# Tuning a nanobody against a MarR family regulator

The surface this nanobody covers is a mostly helical patch on a MarR family winged helix-turn-helix transcriptional regulator from Pseudomonadota. Small and nonpolar side chains make up much of it, with polar and charged ones scattered among them.

Target sequence: MASRKLSAIYDAALAPAGLTLAQYALMRAVKSNQPVSLTDLGRELELERSTVGRNVKVLERLGALALTRGSEDQREAVVMLTESGTTMLEAALPLWQGCQATIRNQLGTGLDETIQALMNVV

Starting nanobody (VHH): QVQLVESGGGLVQAGGSLRLSCAASGLTFSRSNLGWFRQAPGKEREFVAAILVIGVAIYADSVKGRFTISRDNSKNTQYLQMNSLKPEDTAVYYCAARDLAYDLGLGEYHYWGQGTQVTVSS

In silico complex, binder last:
């Protein structure tokens, strides 16, 4: 219940940059770990591989991510940000930060740190 | 009723230019993320360009520097200026919009035009 309400708040804040919170979190994980497999992204984000695969496909269709075959393991694709994806992510950061600041002002520092841990992809 | 109507497609020689237009009724472009996608025969629909509510324009790597997306909010219309066209640009081009007033945080475009054919001959 509470996590669904928080996601909706972040989704609304990020929508002008063309991203949901889930998409933002995934792209942050890709930025930090690229080139990265779907399996490793799933482990990093604590998501099922099938869920990561669907989310990556959506972002690929939006031009934000690229899938390529890894040079060492051609059977598993790796994910990287495109130039457009980097631009989208940079545009989203201040929106995310503004949302964080608003929530911190309403919830206090202790709960703020808990929210940051759950939503943190840096 | 939301309608997106593309125009400006056609046949052009390689190296030439076309300007696609997309006019909307039933939604307001000034509060929408806007995009262009294309689909060649036998291929998946791919991202071409987007202009976000926050004013950021995003392009697929294959069209960057050649295509320019813009909008005219007074006419509720978006445009795709396509310069230095190549045979590889041949496709049906689709106008797309995500109206942030009705957004449920899904991250994908909700409204699509019927498409306009662009054919680039060598």
């Amino acid at each position: 219940m509470a996590s669904r309400k928080l996601s909706a708040i972040y989704d609304a804040a990020l929508a002008p940059a063309g991203l949901t919170l889930a998409q933002y979190a995934l792209m942050r994980a890709v930025k930090s770990n690229q080139p990265v497999s779907l399996t490793d992204l799933g482990r990093e984000l604590e998501l099922e591989r099938s869920t990561v695969g669907r989310n990556v496909k959506v972002l690929e269709r939006l031009g934000a991510l690229a899938l390529t075959r890894g040079s060492e393991d051609q059977r598993e694709a790796v994910v990287m940000l495109t130039e457009s994806g980097t631009t989208m992510l940079e545009a989203a950061l201040p929106l995310w930060q503004g949302c964080q600041a608003t929530i911190r002002n309403q919830l206090g520092t202790g709960l703020d740190e808990t929210i940051q841990a759950l939503m943190n992809v840096v | 009723q939301v309608q997106l109507v593309e125009s400006g497609g056609g046949l052009v020689q390689a190296g030439g230019s076309l300007r696609l237009s997309c006019a909307a009724s039933g939604l307001t472009f000034s509060r929408s993320n806007l995009g262009w996608f294309r689909q060649a025969p036998g291929k998946e629909r791919e991202f071409v360009a987007a202009i976000l509510v926050i004013g950021v324009a995003i392009y697929a790597d294959s069209v960057k520097g050649r295509f320019t997306i813009s909008r005219d909010n007074s006419k509720n219309t978006q445009y795709l200026q396509m310069n230095s066209l190549k045979p590889e640009d041949t496709a049906v081009y689709y106008c797309a919009a995500r109206d942030l007033a009705y957004d449920l945080g899904l991250g994908e475009y909700h409204y699509w035009g019927q498409g306009t054919q662009v054919t680039v001959s060598s």

Numbering runs sequentially along each chain and follows no antibody scheme. All the structures and outcomes here come from computation, and none from measurement.

At the start, the binder's N33, L52, I54 and L100 gather around the target's A15, P16 and A17. The binder's F47 and Y109 lie against target L62, and its I58 against target S84 and M88. Two framework residues form salt bridges, E44 with target K57 and K64 with target E83. Each design is compared with the working design, meaning the best one so far.

## R98H and L100F

With R98H and L100F in CDR3, the binder's predicted affinity falls. Beforehand, R98 only grazes the target's A15, G18 and L19, while L100 rests on target A15 and P16. The mutant has no reliable pose, so its contacts can't be read. A rigid phenyl ring may crowd that spot, or the loop may miss its arginine, but the two effects can't be separated. Neither mutation is kept.

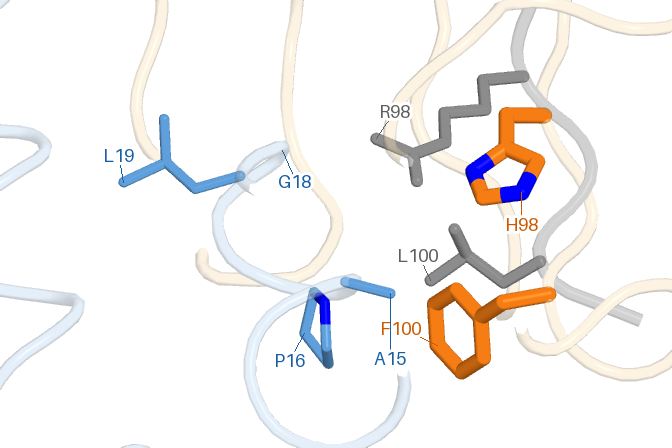
R98H and L100F beside target A15, P16, G18 and L19, with old side chains in gray, new ones in orange and target residues in blue. The close-ups each come from a single predicted structure, whose polar contacts are dashed; the text counts only contacts that most of the models share.

## L104R

The CDR3 mutation L104R comes out as affinity-enhancing in the prediction. Neither leucine nor arginine makes a lasting contact with the target here, so contacts don't explain the gain. A charged side chain might suit a solvent-facing position or alter the loop's shape, but that is a guess. R104 joins the working design.

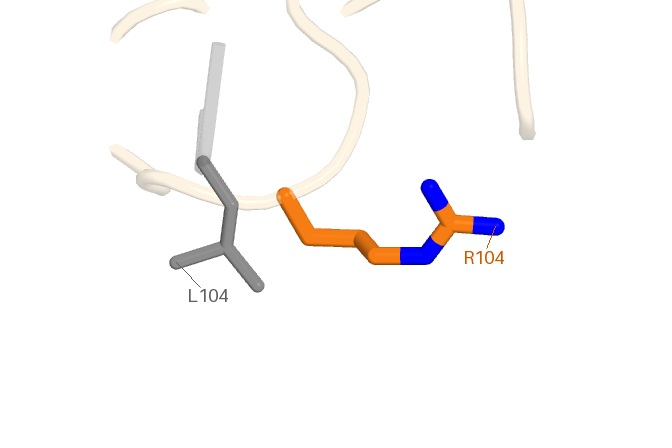
L104R, with the old binder laid onto the new pose and no target residue close enough to draw.

## L100K and E108Q

Set against the working design, the L100K and E108Q variant is predicted to be a much weaker binder. In the parent, these CDR3 positions touch nonpolar target residues: L100 meets A15 and P16, and E108 meets V58. The variant can't be placed with confidence. Lysine would bring a charge to a spot with no obvious partner for it, while glutamine removes a charge elsewhere. Either could matter, and both are dropped.

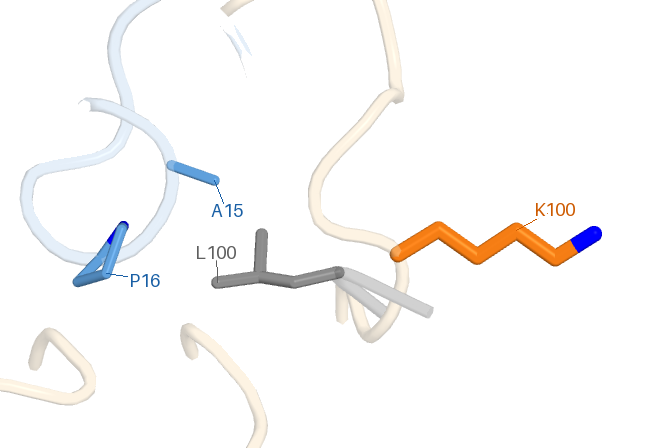
L100K next to the target's A15 and P16.

## Y109W

Changing CDR3 by Y109W makes the modelled affinity fall sharply. The tyrosine sits against target L62, and with tryptophan there is no trustworthy pose. Both rings are aromatic, so the likely issue is shape: the wider indole may not fit where the binder's F47 also meets L62. Y109 stays.

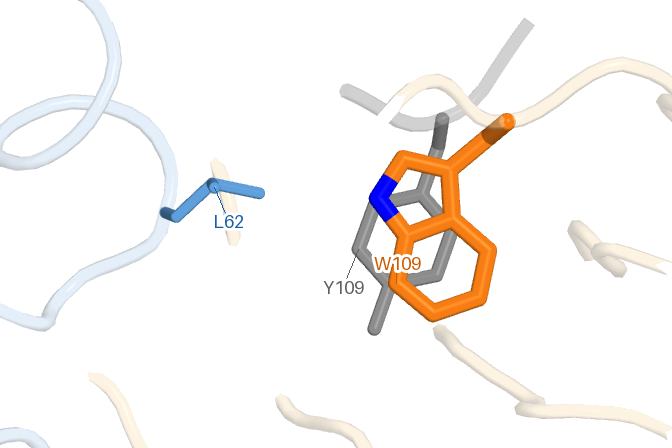
Y109W alongside the target's L62.

## I54M

For I54M in CDR2, the computed verdict is affinity-neutral. Isoleucine lies against target P16 and A17 and makes a backbone-to-backbone hydrogen bond with P16. Methionine keeps both side-chain contacts and reaches target A91 and L95, but the hydrogen bond no longer appears. The extra reach may simply offset that loss and the cost of ordering a flexible chain. The working design keeps I54.

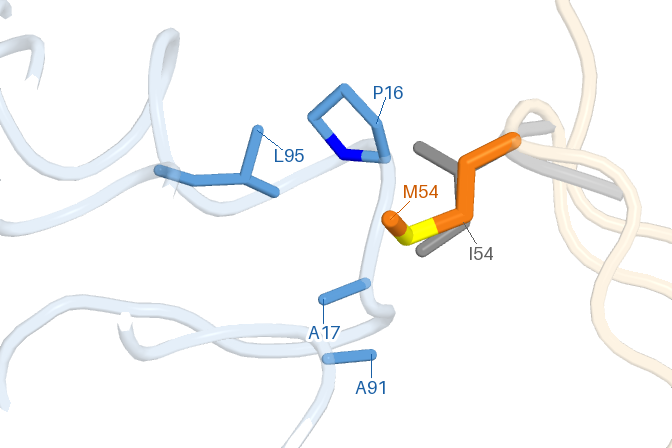
I54M among target P16, A17, A91 and L95.

## N33V and L52H

The variant carrying N33V and L52H is expected to bind far more weakly than the working design. N33, in CDR1, hydrogen bonds to the backbone of target A15, and L52, in CDR2, touches target A17. No dependable pose emerges once both are replaced. Valine's side chain can't make that hydrogen bond, and histidine puts polar atoms against a methyl group. Both are plausible causes, and neither mutation is carried forward.

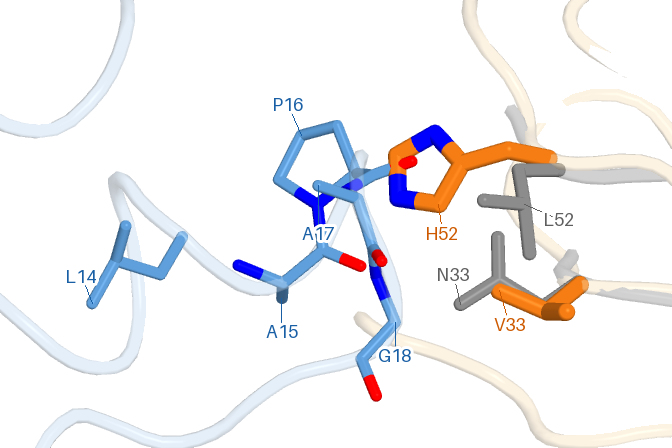
N33V and L52H near target L14 through G18, with the variant laid onto the earlier design's pose.

## L52F

When L52F is made alone, predicted affinity rises. Leucine reaches only target A17, whereas phenylalanine covers A17, G18 and M88. Glycine has no side chain, so the flat ring probably finds room to lie close to the backbone while meeting the methionine.

The binder's V53 also gains a backbone hydrogen bond with target P16, and its D61 no longer sits close to the like-charged target E83. These shifts may contribute. F52 goes into the working design.

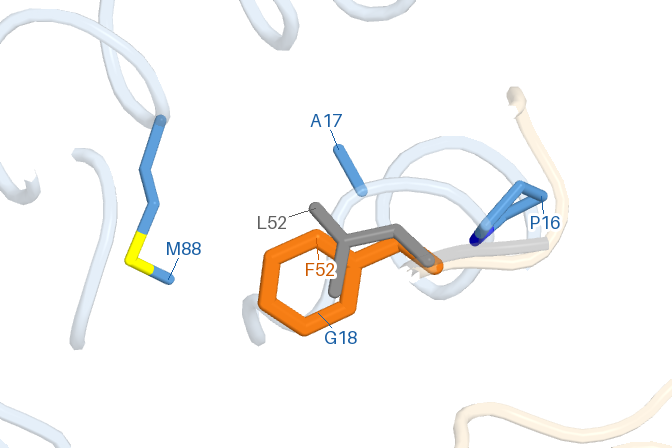
L52F with target P16, A17, G18 and M88.

## F52Y

F52Y is classed as affinity-reducing by the prediction. Tyrosine touches the same target residues as phenylalanine (A17, G18 and M88), so the contacts alone don't show why. The only chemical difference is a hydroxyl, which may be crowded or lose its water without finding a hydrogen-bond partner. F52 stays.

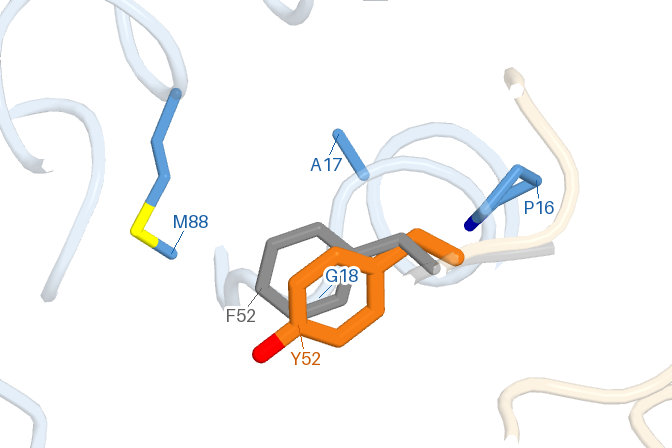
F52Y against the target's P16, A17, G18 and M88.

## N33T

Next to the working design, the N33T variant is a weaker predicted binder. Asparagine's hydrogen bond to the backbone of target A15 disappears, and threonine merely brushes target G18. Threonine is polar too, but its hydroxyl sits closer to the main chain than asparagine's amide and probably can't span the gap. N33 is retained.

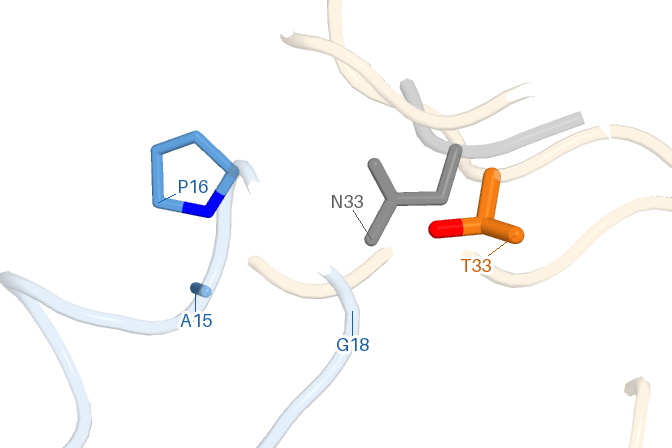
N33T near target A15, P16 and G18.

## I54E

Introducing I54E sends the computed affinity steeply down. At this stage isoleucine contacts target P16, A17 and A91 and keeps its backbone hydrogen bond with P16. The glutamate variant yields no convincing pose. Since methionine is tolerated here, length is an unlikely culprit, and the cost of burying a carboxylate among nonpolar residues fits better. I54 remains.

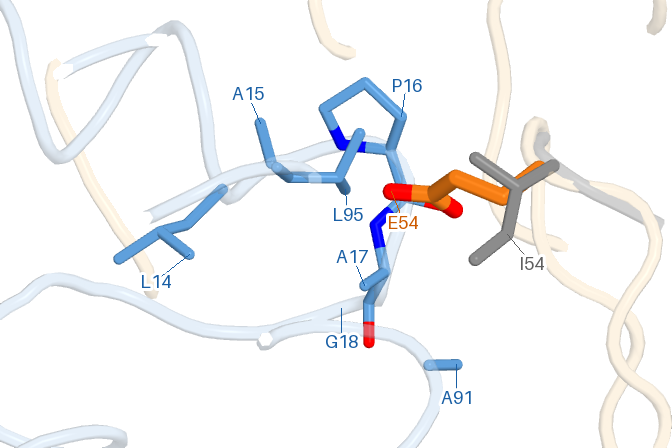
I54E near target L14 through G18, A91 and L95, with the variant laid onto the earlier design's pose.

## E108L

The prediction puts E108L in the affinity-reducing class. Glutamate is now only just in touch with target V58, and leucine makes no consistent contact at all. Such a faint contact says little about the loss. The target's R61 is nearby, though, so the negative charge may be useful even without a steady salt bridge. E108 is kept.

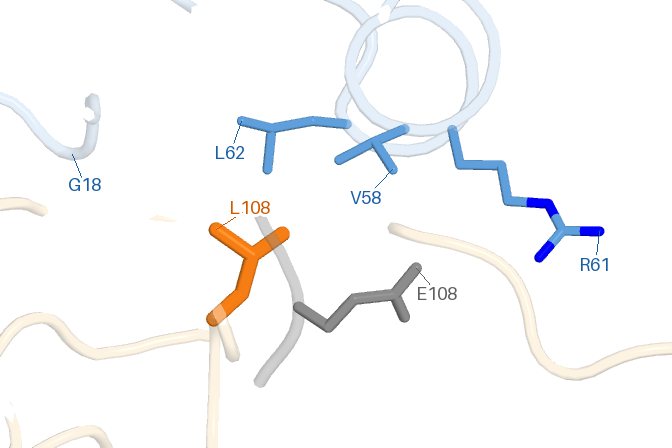
E108L with the target's G18, V58, R61 and L62.

## L106S

Compared with the working design, the L106S variant is modelled as a roughly equivalent binder. Both side chains just skim target T20, in a loop. If a large nonpolar residue and a small polar one do equally well, this CDR3 position probably contributes little. L106 is left in place.

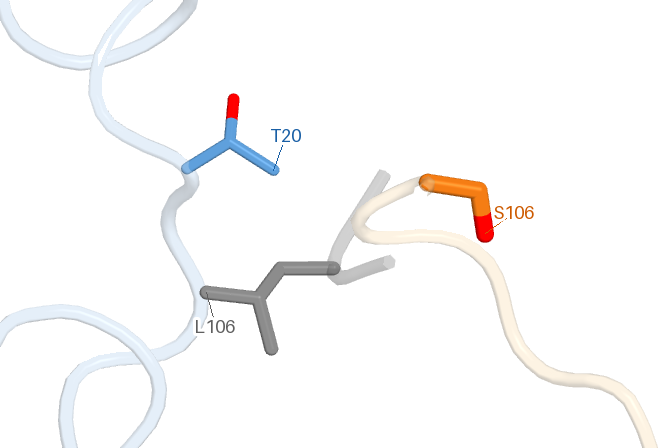
L106S beside target T20, with the old binder laid onto the new pose.

## V56I and I58T

With V56I and I58T together in CDR2, predicted affinity rises substantially. Valine at 56 hardly reaches target T87 and A91, and isoleucine, one carbon larger, settles onto both. At binder position 58, isoleucine lies against target S84 and M88. Threonine trades the M88 contact for T87 and adds a hydrogen bond to S84.

Elsewhere, the binder's I54 reaches target L95 and its E108 sits more firmly on target V58, although binder D61 is again close to target E83. The pair seems to match this helix well, with more nonpolar bulk by the alanine and a hydroxyl by the serine. This design can't apportion the gain, and both mutations are carried forward.

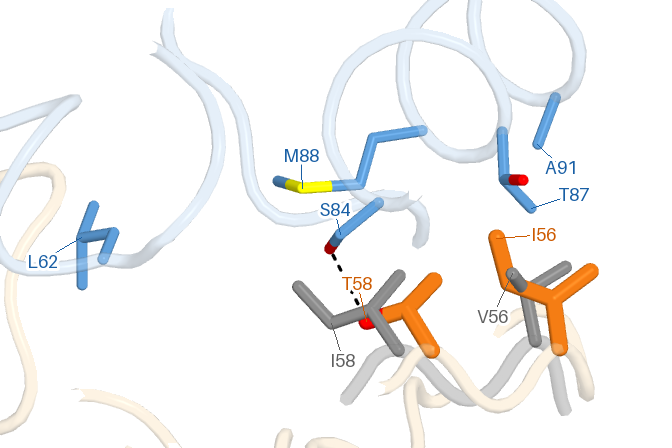
V56I and I58T with target L62, S84, T87, M88 and A91.

## F52N and Y109F

The combination of F52N and Y109F is computed to be strongly affinity-reducing. In the parent, F52 covers target A17, G18 and M88, and Y109 meets target L62. The mutant's pose is too uncertain to interpret. Replacing a ring with a small amide looks like the greater disruption, but Y109 loses its hydroxyl at the same time, so the blame can't be assigned. Both are discarded.

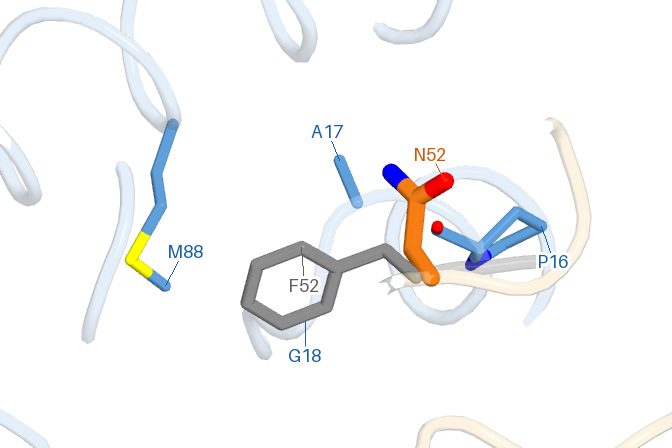
F52N near target P16, A17, G18 and M88, with the variant laid onto the earlier design's pose.

## T58V

Against the working design, the T58V variant is predicted to bind more weakly. Valine has nearly threonine's shape and still touches target S84 and T87, but the side-chain hydrogen bond to S84 is gone. Binder I54 also loses target L95, and binder I56 loses target T87.

New backbone hydrogen bonds, from binder Y59 to target S84 and binder L106 to target Q23, don't make up the difference. This suggests that the hydroxyl matters, perhaps partly by seating CDR2 on the helix. T58 stays.

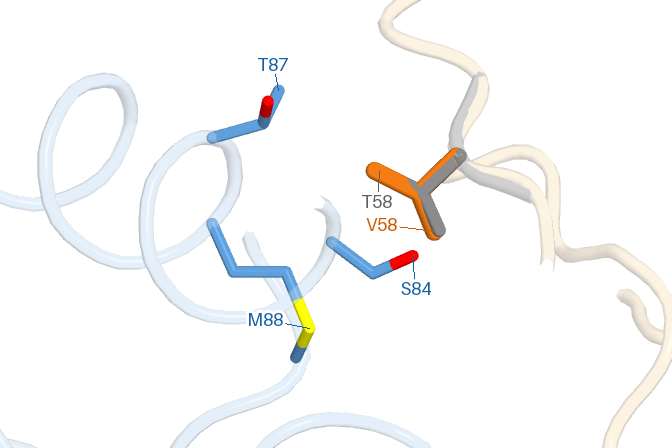
T58V with target S84, T87 and M88.

## L100I

After L100I, the expected affinity holds about steady. Isoleucine rests on target A15 and P16 just as leucine does. The two are equal in size and similarly hydrophobic, and this spot seems indifferent to where the chain branches. L100 is retained.

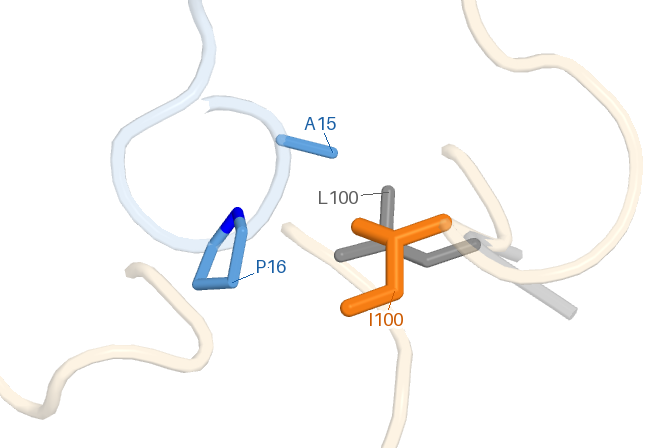
L100I against target A15 and P16.

## The best design

The best design overall carries L52F, V56I, I58T and L104R. It is predicted to bind far better than the starting nanobody, and its modelled interface is confident.

Final sequence: QVQLVESGGGLVQAGGSLRLSCAASGLTFSRSNLGWFRQAPGKEREFVAAIFVIGIATYADSVKGRFTISRDNSKNTQYLQMNSLKPEDTAVYYCAARDLAYDRGLGEYHYWGQGTQVTVSS

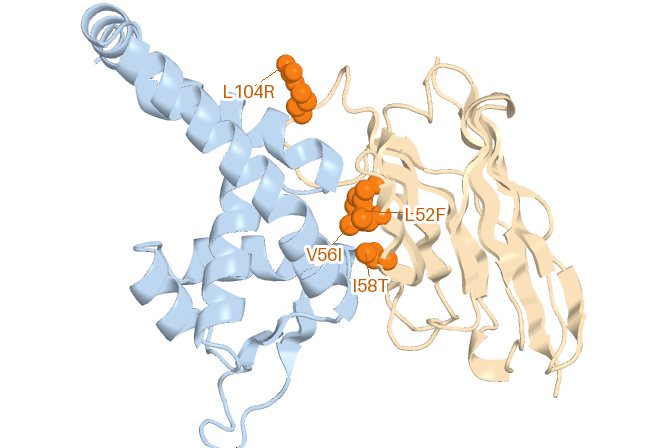
The whole final complex, with the target in pale blue, the binder in pale orange and side chains that differ from the start as orange spheres.

## What this target wants from a binder

The predictions favor close, mostly nonpolar coverage of the target's A15 to G18 stretch and its S84 to L95 helix. On the binder, that means phenylalanine at 52, isoleucine or methionine at 54, and leucine or isoleucine at 100. Isoleucine at 56 is favored in combination with threonine at 58.

They also favor well-placed hydrogen bonds: binder N33 to the backbone of target A15, and binder T58 to target S84. In the final model, the backbones of binder V53 and I54 bond to target P16 as well.

A second patch has binder F47 and Y109 on target L62, with salt bridges nearby from binder E108 to target R61 and binder K64 to target E83. Of these, only 108 and 109 are varied, and both do best with their original side chains. Arginine is preferred to leucine at 104 for reasons the contacts don't reveal, while 106 accepts leucine or serine.

The predictions argue against a negative charge at 54, a hydroxyl on the ring at 52, tryptophan at 109, leucine at 108, and giving up the hydrogen bonds at 33 or 58.